Substitutions in a nanobody against a Bacillaceae adenylate kinase family enzyme

The target was an adenylate kinase family enzyme from Bacillaceae: MKKIIIVGSGGAGKSTLAQQLGDKLHIPVHHLDSYFWKPNWVSISREELVDIQLGLMQQDSWIVDGNYSGTLDLRLKQADTVIFLNYPTWRCLYGIVKRRIQYHNKTRPDMGEGCTEKLDMEFFKWVARFQKDKAPKLKRKIKAASHINYIELNSPKQTHNFLQHV

The starting nanobody, numbered sequentially rather than by an antibody scheme, was: QVQLAESGGGLVQPGGSLRLSCSASGGDFDIDFMGWYRQAPGKQRELVASISFEDGGKTNYADSVKGRFTISRDNVEKRVYLEMNNLKPEDTAVYYCNALVDDGDYWGQGTQVTVSS

Predicted structure:
């Protein structure tokens, strides 16, 4: 695999996986968020987004990280591999709750601040909306691209095992 | 067809505040970005603020509005908001909602904001 798309929920570790995979395969990594936020642009148009992506994909190898489903079809035409980080909502919440229970009755040296980051409803809503609203649409677009190697990673353990065997 | 509906414009005194709202409707679509642009008479349309509907909701502001305006979003309702504080006469313009979605760029009809004593 030389032309890789990475998609998935925000906060699932797409950028981390992209960097780790790029380091291991010696392939350039492009984070789409970094290219779309140029302060000098008067307006952001679809044509500009397309031009940026076409420029990136002219290289012989690349890893592109980011959903941006409005231009995903463009990337799917050029990619040989799509990696979908599709962690279930309950895994994120279970891990947070487990850590809170584990340290509940003990001195926690780093817990005096950021208590609002635990199981707040905004974090839960954000993660749950990806699974309901975004993930099915991303899968449909990916499956329509018959030429592509599709890799779905449903847990941090699967992601770790994947990285070990590349 | 995607349609954008703006509200919240009006007349306000210098130092005042307004809150603009924009909602996107018209079927099943994904939004990549929403934002606010403005056009004063005799000037080109300029970016005021934009917000990503992806990863973490990154924002961008024109230098002239930093610290005074705040953009926010509601991904579920497909809405964007602009809180405008400490308004100045130079902020007088027609404000346009913009959305970058699956199949193109869409614009609202515009809402007038007038800052005058």
């Amino acid at each position: 695999m030389k032309k890789i798309i990475i998609v998935g929920s925000g906060g699932a570790g797409k950028s981390t996986l992209a960097q780790q995979l790029g380091d291991k395969l010696h392939i350039p990594v492009h984070h789409l968020d970094s290219y779309f936020w140029k302060p000098n642009w008067v307006s952001i148009s679809r044509e500009e987004l397309v031009d940026i992506q076409l420029g990136l994909m002219q290289q012989d190898s690349w890893i592109v990280d980011g959903n941006y489903s409005g231009t995903l079809d463009l990337r799917l035409k050029q990619a040989d591999t799509v990696i979908f980080l599709n962690y279930p909502t309950w895994r994120c919440l279970y891990g947070i709750v487990k850590r809170r229970i584990q340290y509940h009755n003990k001195t926690r040296p780093d817990m005096g601040e950021g208590c609002t980051e635990k199981l707040d409803m905004e974090f839960f809503k954000w993660v749950a909306r990806f699974q309901k609203d975004k993930a099915p649409k991303l899968k449909r677009k990916i499956k329509a691209a018959s030429h592509i190697n599709y890799i779905e990673l449903n847990s941090p353990k699967q992601t770790h095992n994947f990285l070990q065997h590349v | 067809q995607v349609q954008l509906a703006e509200s919240g414009g009006g007349l306000v005194q210098p130092g005042g505040s307004l809150r603009l709202s924009c909602s996107a409707s018209g079927g099943d679509f994904d939004i990549d970005f929403m934002g606010w642009y403005r056009q004063a008479p005799g000037k080109q349309r300029e970016l005021v603020a934009s917000i990503s509907f992806e990863d973490g909701g990154k924002t961008n502001y024109a230098d002239s509005v930093k610290g005074r305006f705040t953009i926010s979003r509601d991904n579920v309702e497909k809405r964007v908001y602009l809180e405008m504080n400490n308004l100045k006469p130079e902020d007088t313009a027609v404000y346009y909602c913009n959305a970058l979605v699956d199949d193109g760029d869409y614009w609202g009809q515009g809402t007038q904001v007038t800052v005058s004593s």

All structures and outcomes described here were computed, and none was measured.

1. The binder substitution Asp55→Gly gave a far better predicted binder, which became the running best. In CDR2, Asp55 had formed a salt bridge with target Lys14 but lay close to the negative charge of target Asp33. Glycine only grazed target Phe123 and Trp126, while binder Leu47 gained contact with target Val42. Relief of repulsion may have outweighed the lost salt bridge.

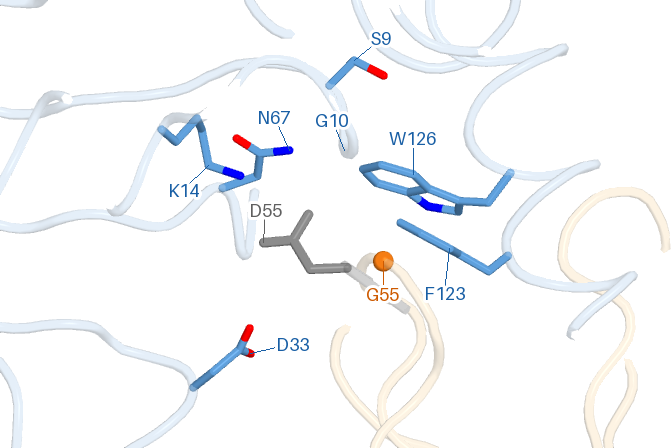
Binder Asp55→Gly, with the old residue in gray, the new in orange, and target residues including Lys14, Asp33, Phe123 and Trp126 in blue. In every panel, a dashed line is a polar contact in that particular model; the discussion ignores those that don't recur across predictions.

2. Lys58→Ile/Asp105→Val was predicted to be deleterious and was dropped. Ile58 preserved lysine's packing against target Asp33 and Trp37. In CDR3, Val105 still touched target Arg46 but lost aspartate's hydrogen bond to that residue's backbone and its contact with target Ser45. Binder Ser52 also lost a hydrogen bond to target Tyr68. Either substitution could have been responsible.

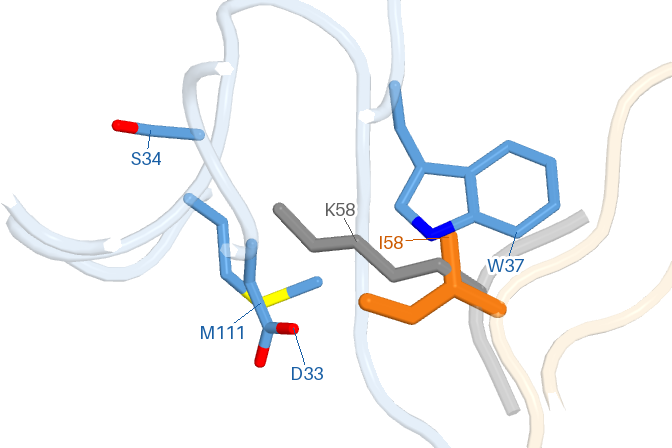
Binder Lys58→Ile with target Asp33, Ser34, Trp37 and Met111.

3. With Leu100→Phe/Asp102→Glu, computed binding went down, and the running best stood. Leu100 had rested against target Ile44, Ser45 and Leu49, whereas phenylalanine met Arg46 and Leu49. Glu102 reached target Lys141 but gave up a backbone hydrogen bond to target Arg46, to which binder Asp105 also lost its bond. The larger side chains may have displaced CDR3.

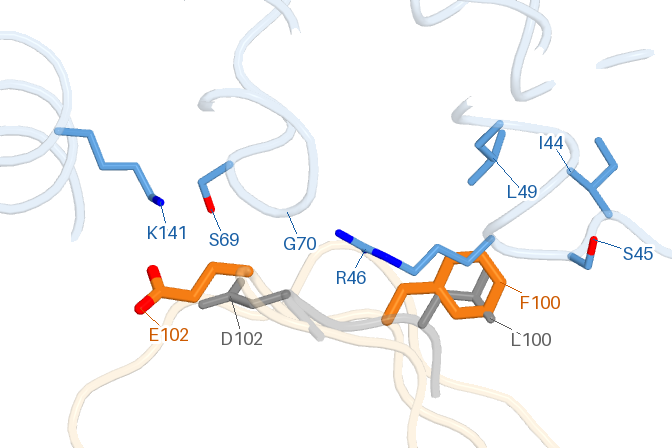
Binder Leu100→Phe/Asp102→Glu with target residues including Ile44, Arg46, Leu49 and Lys141.

4. Asp32→Phe/Gly55→Trp had a strongly negative predicted effect and was discarded. In CDR1, Asp32 had touched target Tyr68 and hydrogen-bonded to the backbone of target Gly70, a bond phenylalanine's ring cannot make. Tryptophan added bulk where glycine had none. The mutant could not be placed reliably on the target, so both explanations remained conjecture.

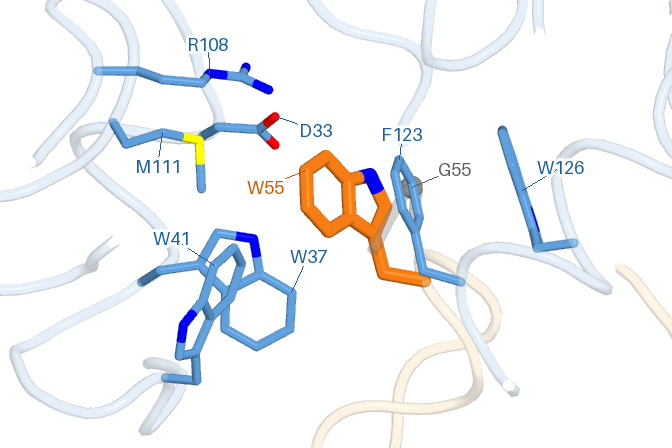
Binder Gly55→Trp with target residues including Asp33, Trp37, Phe123 and Trp126.

5. Phe33→Ile/Leu100→Ile was predicted to be beneficial, and both substitutions were kept. Phe33 had contacted target Phe36, Leu49 and Tyr68, while Ile33 met Trp37 and Tyr68. Ile100 retained leucine's partners and added target Arg46, and binder Glu54 gained a salt bridge to target Lys134. The β-branched side chains perhaps fitted more closely, although their contributions were not separated.

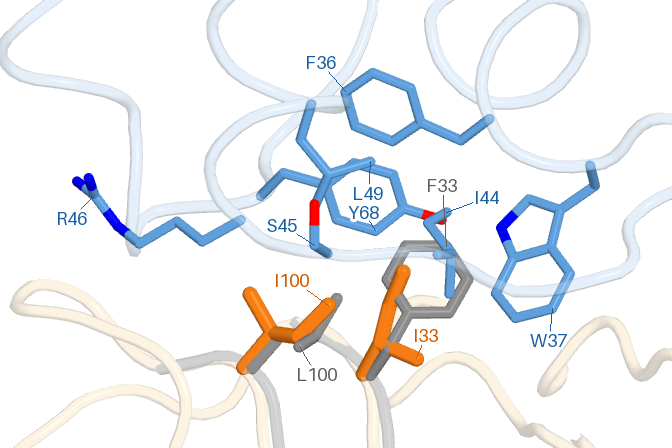
Binder Phe33→Ile/Leu100→Ile with target residues including Trp37, Arg46, Leu49 and Tyr68.

6. The Asp30→Gln/Glu54→Tyr mutant was a far poorer predicted binder and was set aside. Asp30 had formed a hydrogen bond to target Ser69 and a salt bridge with Lys137, and Glu54 had done likewise with target Asn67 and Lys134. No dependable complex emerged, plausibly because the binder had lost charges complementary to these lysines.

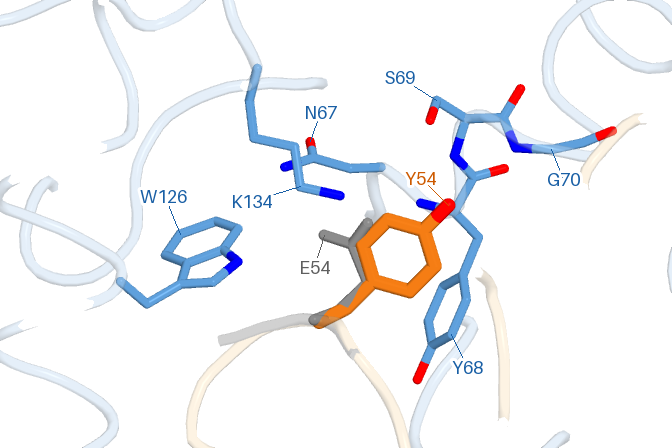
Binder Glu54→Tyr, laid onto the earlier design's pose, with target residues including Asn67, Tyr68 and Lys134.

7. Asp28→Leu lowered computed binding and was not kept. Aspartate had paired with target Lys137, whereas leucine found no lasting partner. Because this substitution was made alone, it suggested that the salt bridge from CDR1 was useful in its own right.

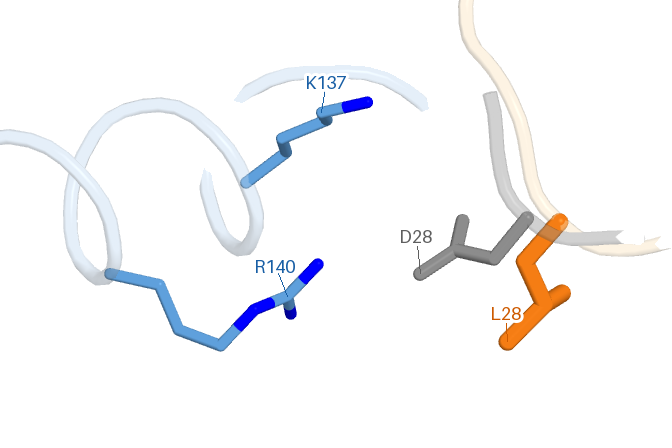
Binder Asp28→Leu with target Lys137 and Arg140.

8. For Asp32→Asn, the predicted effect was negative, so aspartate stayed. Asparagine still lay against target Tyr68 but lost the hydrogen bonds to the backbone of target Ser69 and Gly70. The salt bridge from binder Glu54 to target Lys134 also disappeared. Since the side chains are similar in size, the site probably favored a carboxylate as its hydrogen-bond acceptor.

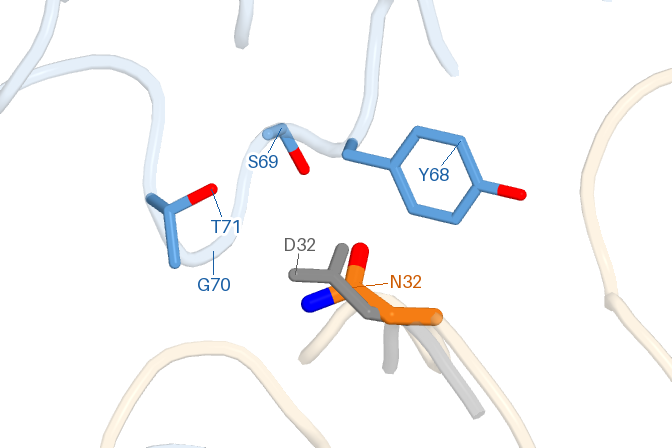
Binder Asp32→Asn with target Tyr68, Ser69, Gly70 and Thr71.

9. Ile51→Thr/Asp105→Asn was predicted to be strongly deleterious and was dropped. Ile51 had only brushed target Trp37, while Asp105 had bonded to the backbone of target Arg46. The mutant had no reliable modelled placement. Threonine might have disturbed the nanobody's own packing, or asparagine might have weakened that hydrogen bond.

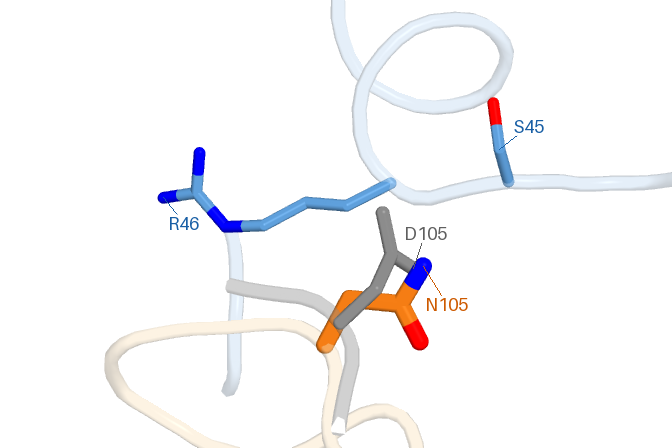
Binder Asp105→Asn with target Ser45 and Arg46.

10. With Ser50→Phe/Gly56→Ile, computed binding went up, giving a new running best. Ser50 had contacted only target Trp37, whereas phenylalanine also reached Trp41 and Ile44. Ile56 settled against target Phe123, which glycine had scarcely reached. Binder Leu47 and Lys58 gained contacts around the same tryptophans as binder Asn60 lost its own. Together, the substitutions probably buried more nonpolar surface.

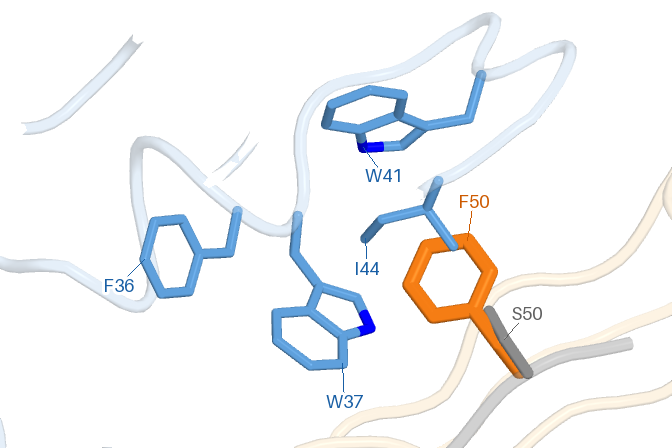
Binder Ser50→Phe with target Phe36, Trp37, Trp41 and Ile44.

11. Asp30→His/Phe50→Glu/Ile56→Tyr produced a much poorer predicted binder, which was discarded. The substitutions removed an acidic partner of target Lys137, put a charge at the position facing target Trp37, Trp41 and Ile44, and enlarged the residue beside target Phe123. Any of these could have hurt, and there was no trustworthy complex to inspect.

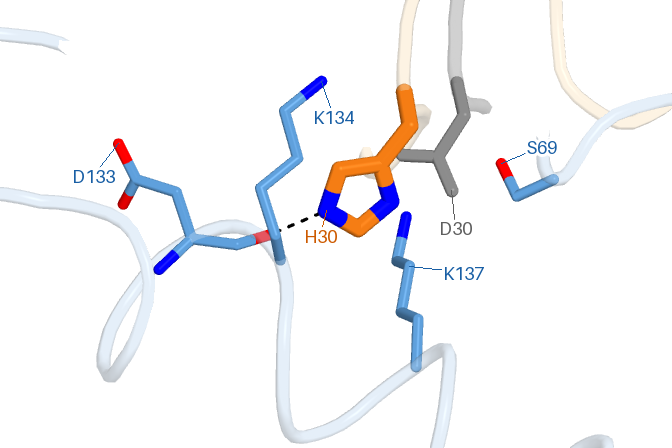
Binder Asp30→His with target Ser69, Asp133, Lys134 and Lys137.

12. Val101→Thr was predicted to be roughly neutral, leaving the running best unchanged. Both residues hydrogen-bonded to target Arg46 through their own backbone, which may explain why the side chain mattered little. Neighboring binder Asp102 exchanged its backbone bond to Arg46 for contact with target Gly70.

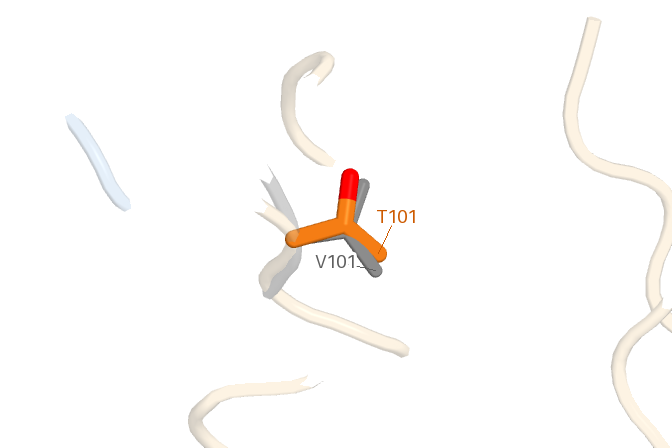
Binder Val101→Thr, with no target residue near enough to be drawn.

13. Asp28→Asn/Ile51→Pro sent computed binding sharply down and was not kept. Asparagine removed a charge that had paired with target Lys137. Ile51 had hardly contacted the target, so proline may have acted by distorting the backbone at the start of CDR2. The mutant's placement was too uncertain to confirm either idea.

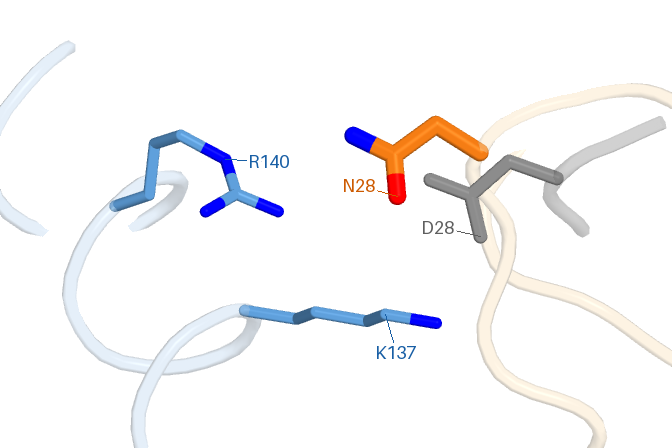
Binder Asp28→Asn with target Lys137 and Arg140.

14. The predicted effect of Phe50→Ser/Asp103→Arg was negative, and the running best stood. Restoring serine reduced the packing against target Trp37, Trp41 and Ile44 to a glancing contact with Ile44. Asp103 had only skimmed target Arg46, and Arg103 made no persistent contact. Lost aromatic packing seemed the likelier cause, although the charge reversal could have contributed.

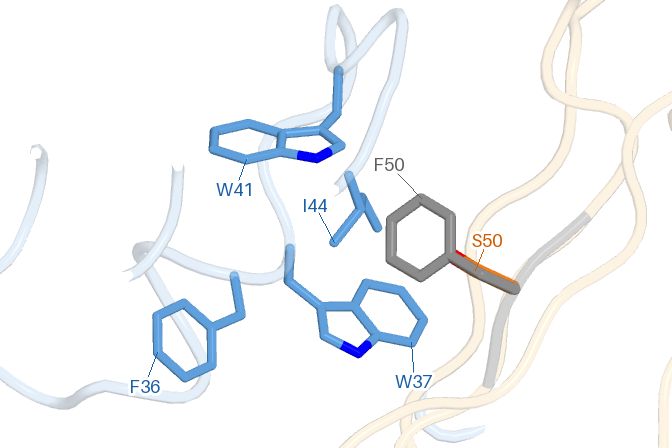
Binder Phe50→Ser with target Phe36, Trp37, Trp41 and Ile44.

15. The Ser52→Gly/Phe53→Leu/Val101→Thr mutant was a better predicted binder and was carried forward whole. Gly52 lost serine's hydrogen bond to target Tyr68 and most of its contact with Trp37, while Leu53 lost a backbone bond to target Trp126. Thr101, earlier neutral alone, kept the bond to target Arg46. These local contacts did not explain the gain. A shift in fit may have helped, since binder Asp30 acquired a salt bridge with target Lys141 and binder Leu47 reached target Ser43.

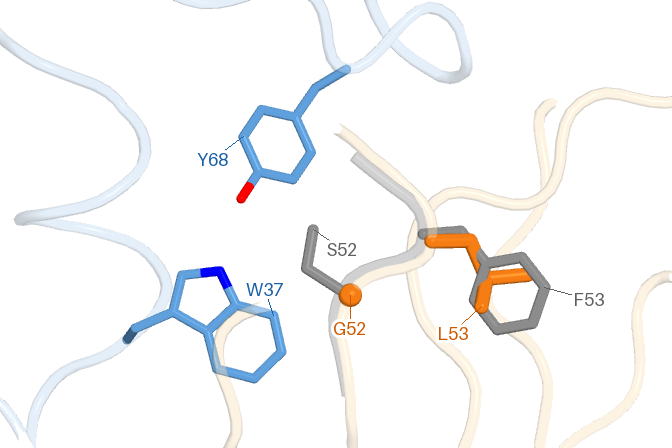
Binder Ser52→Gly/Phe53→Leu with target Trp37 and Tyr68.

16. Lys58→His/Asp102→Trp was predicted to be deleterious and was dropped. His58 retained the packing against target Asp33 and Trp37 and added a hydrogen bond to Asp33. Trp102 stayed against target Gly70 and bonded through its backbone to target Arg46. The contacts, which only grew, did not account for the decline.

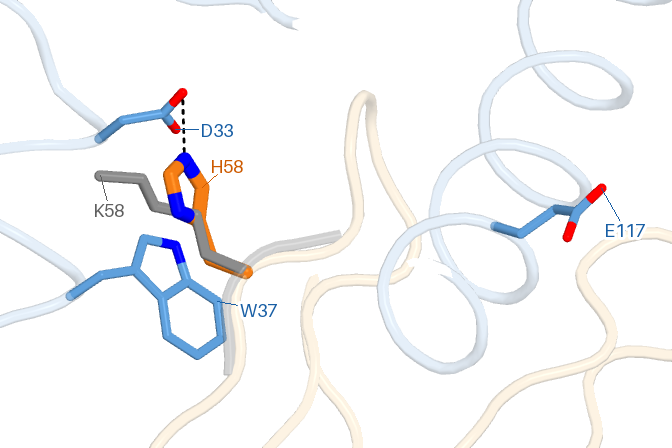
Binder Lys58→His with target Asp33, Trp37 and Glu117.

17. Ile56→Phe/Ile100→Arg had a strongly negative predicted effect and was discarded. Phe56 kept target Phe123 and also reached Arg108 and Glu117, but Arg100 retained only target Ser45, losing Ile44, Arg46 and Leu49. Salt bridges from CDR1 also rearranged. A long cation probably suited this partly nonpolar site beside target Arg46 poorly, though its effect was not isolated.

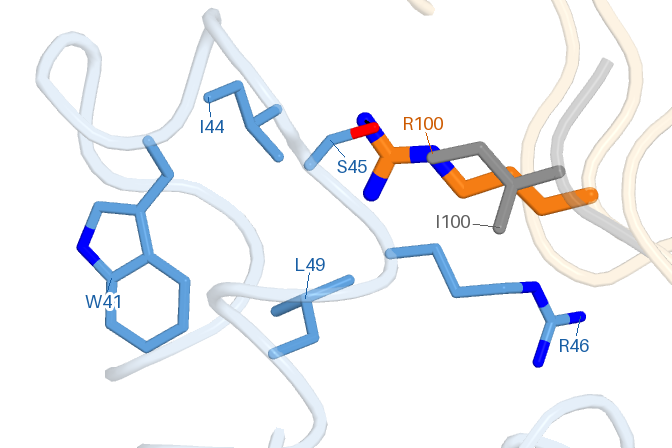
Binder Ile100→Arg with target Trp41, Ile44, Ser45, Arg46 and Leu49.

The overall best was mutant 15, a far better predicted binder than the start, with a confidently modelled interface. It carried Phe33→Ile/Ser50→Phe/Ser52→Gly/Phe53→Leu/Asp55→Gly/Gly56→Ile/Leu100→Ile/Val101→Thr, giving the sequence: QVQLAESGGGLVQPGGSLRLSCSASGGDFDIDIMGWYRQAPGKQRELVAFIGLEGIGKTNYADSVKGRFTISRDNVEKRVYLEMNNLKPEDTAVYYCNAITDDGDYWGQGTQVTVSS

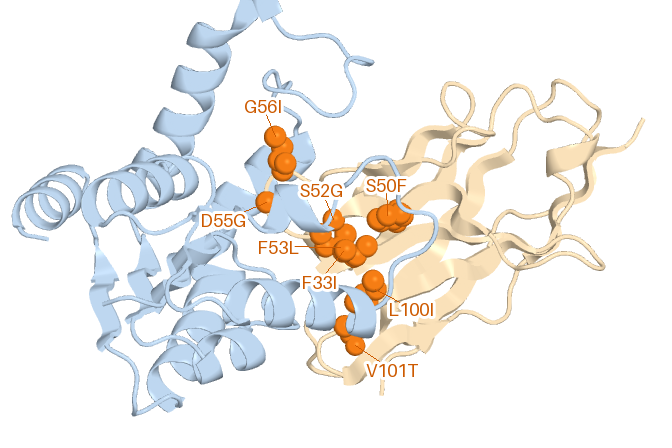
The final complex, with the target in pale blue, the binder in pale orange and the side chains that differ from the start as orange spheres.

The predictions favored a binder that combined well-placed acids with nonpolar packing. Binder Asp28, Asp30 and Glu54 complemented the target's cluster of Lys134, Lys137 and Lys141, while binder Asp32 and Asp105 engaged the target backbone at Ser69, Gly70 and Arg46. Single substitutions supported Asp28 and Asp32 most directly. At binder position 55, near target Asp33, glycine was much preferred to aspartate.

For packing, the predictions favored binder Phe50 against target Trp37, Trp41 and Ile44, with isoleucines at binder positions 33, 56 and 100 facing target Trp37, Phe123 and the Ile44 to Leu49 stretch, respectively. These preferences came from combined substitutions, as did the cautions against charge at binder positions 50 and 100, bulky rings at 32, 55 and 100, and replacing Ile51. Added contacts alone did not ensure a better predicted binder.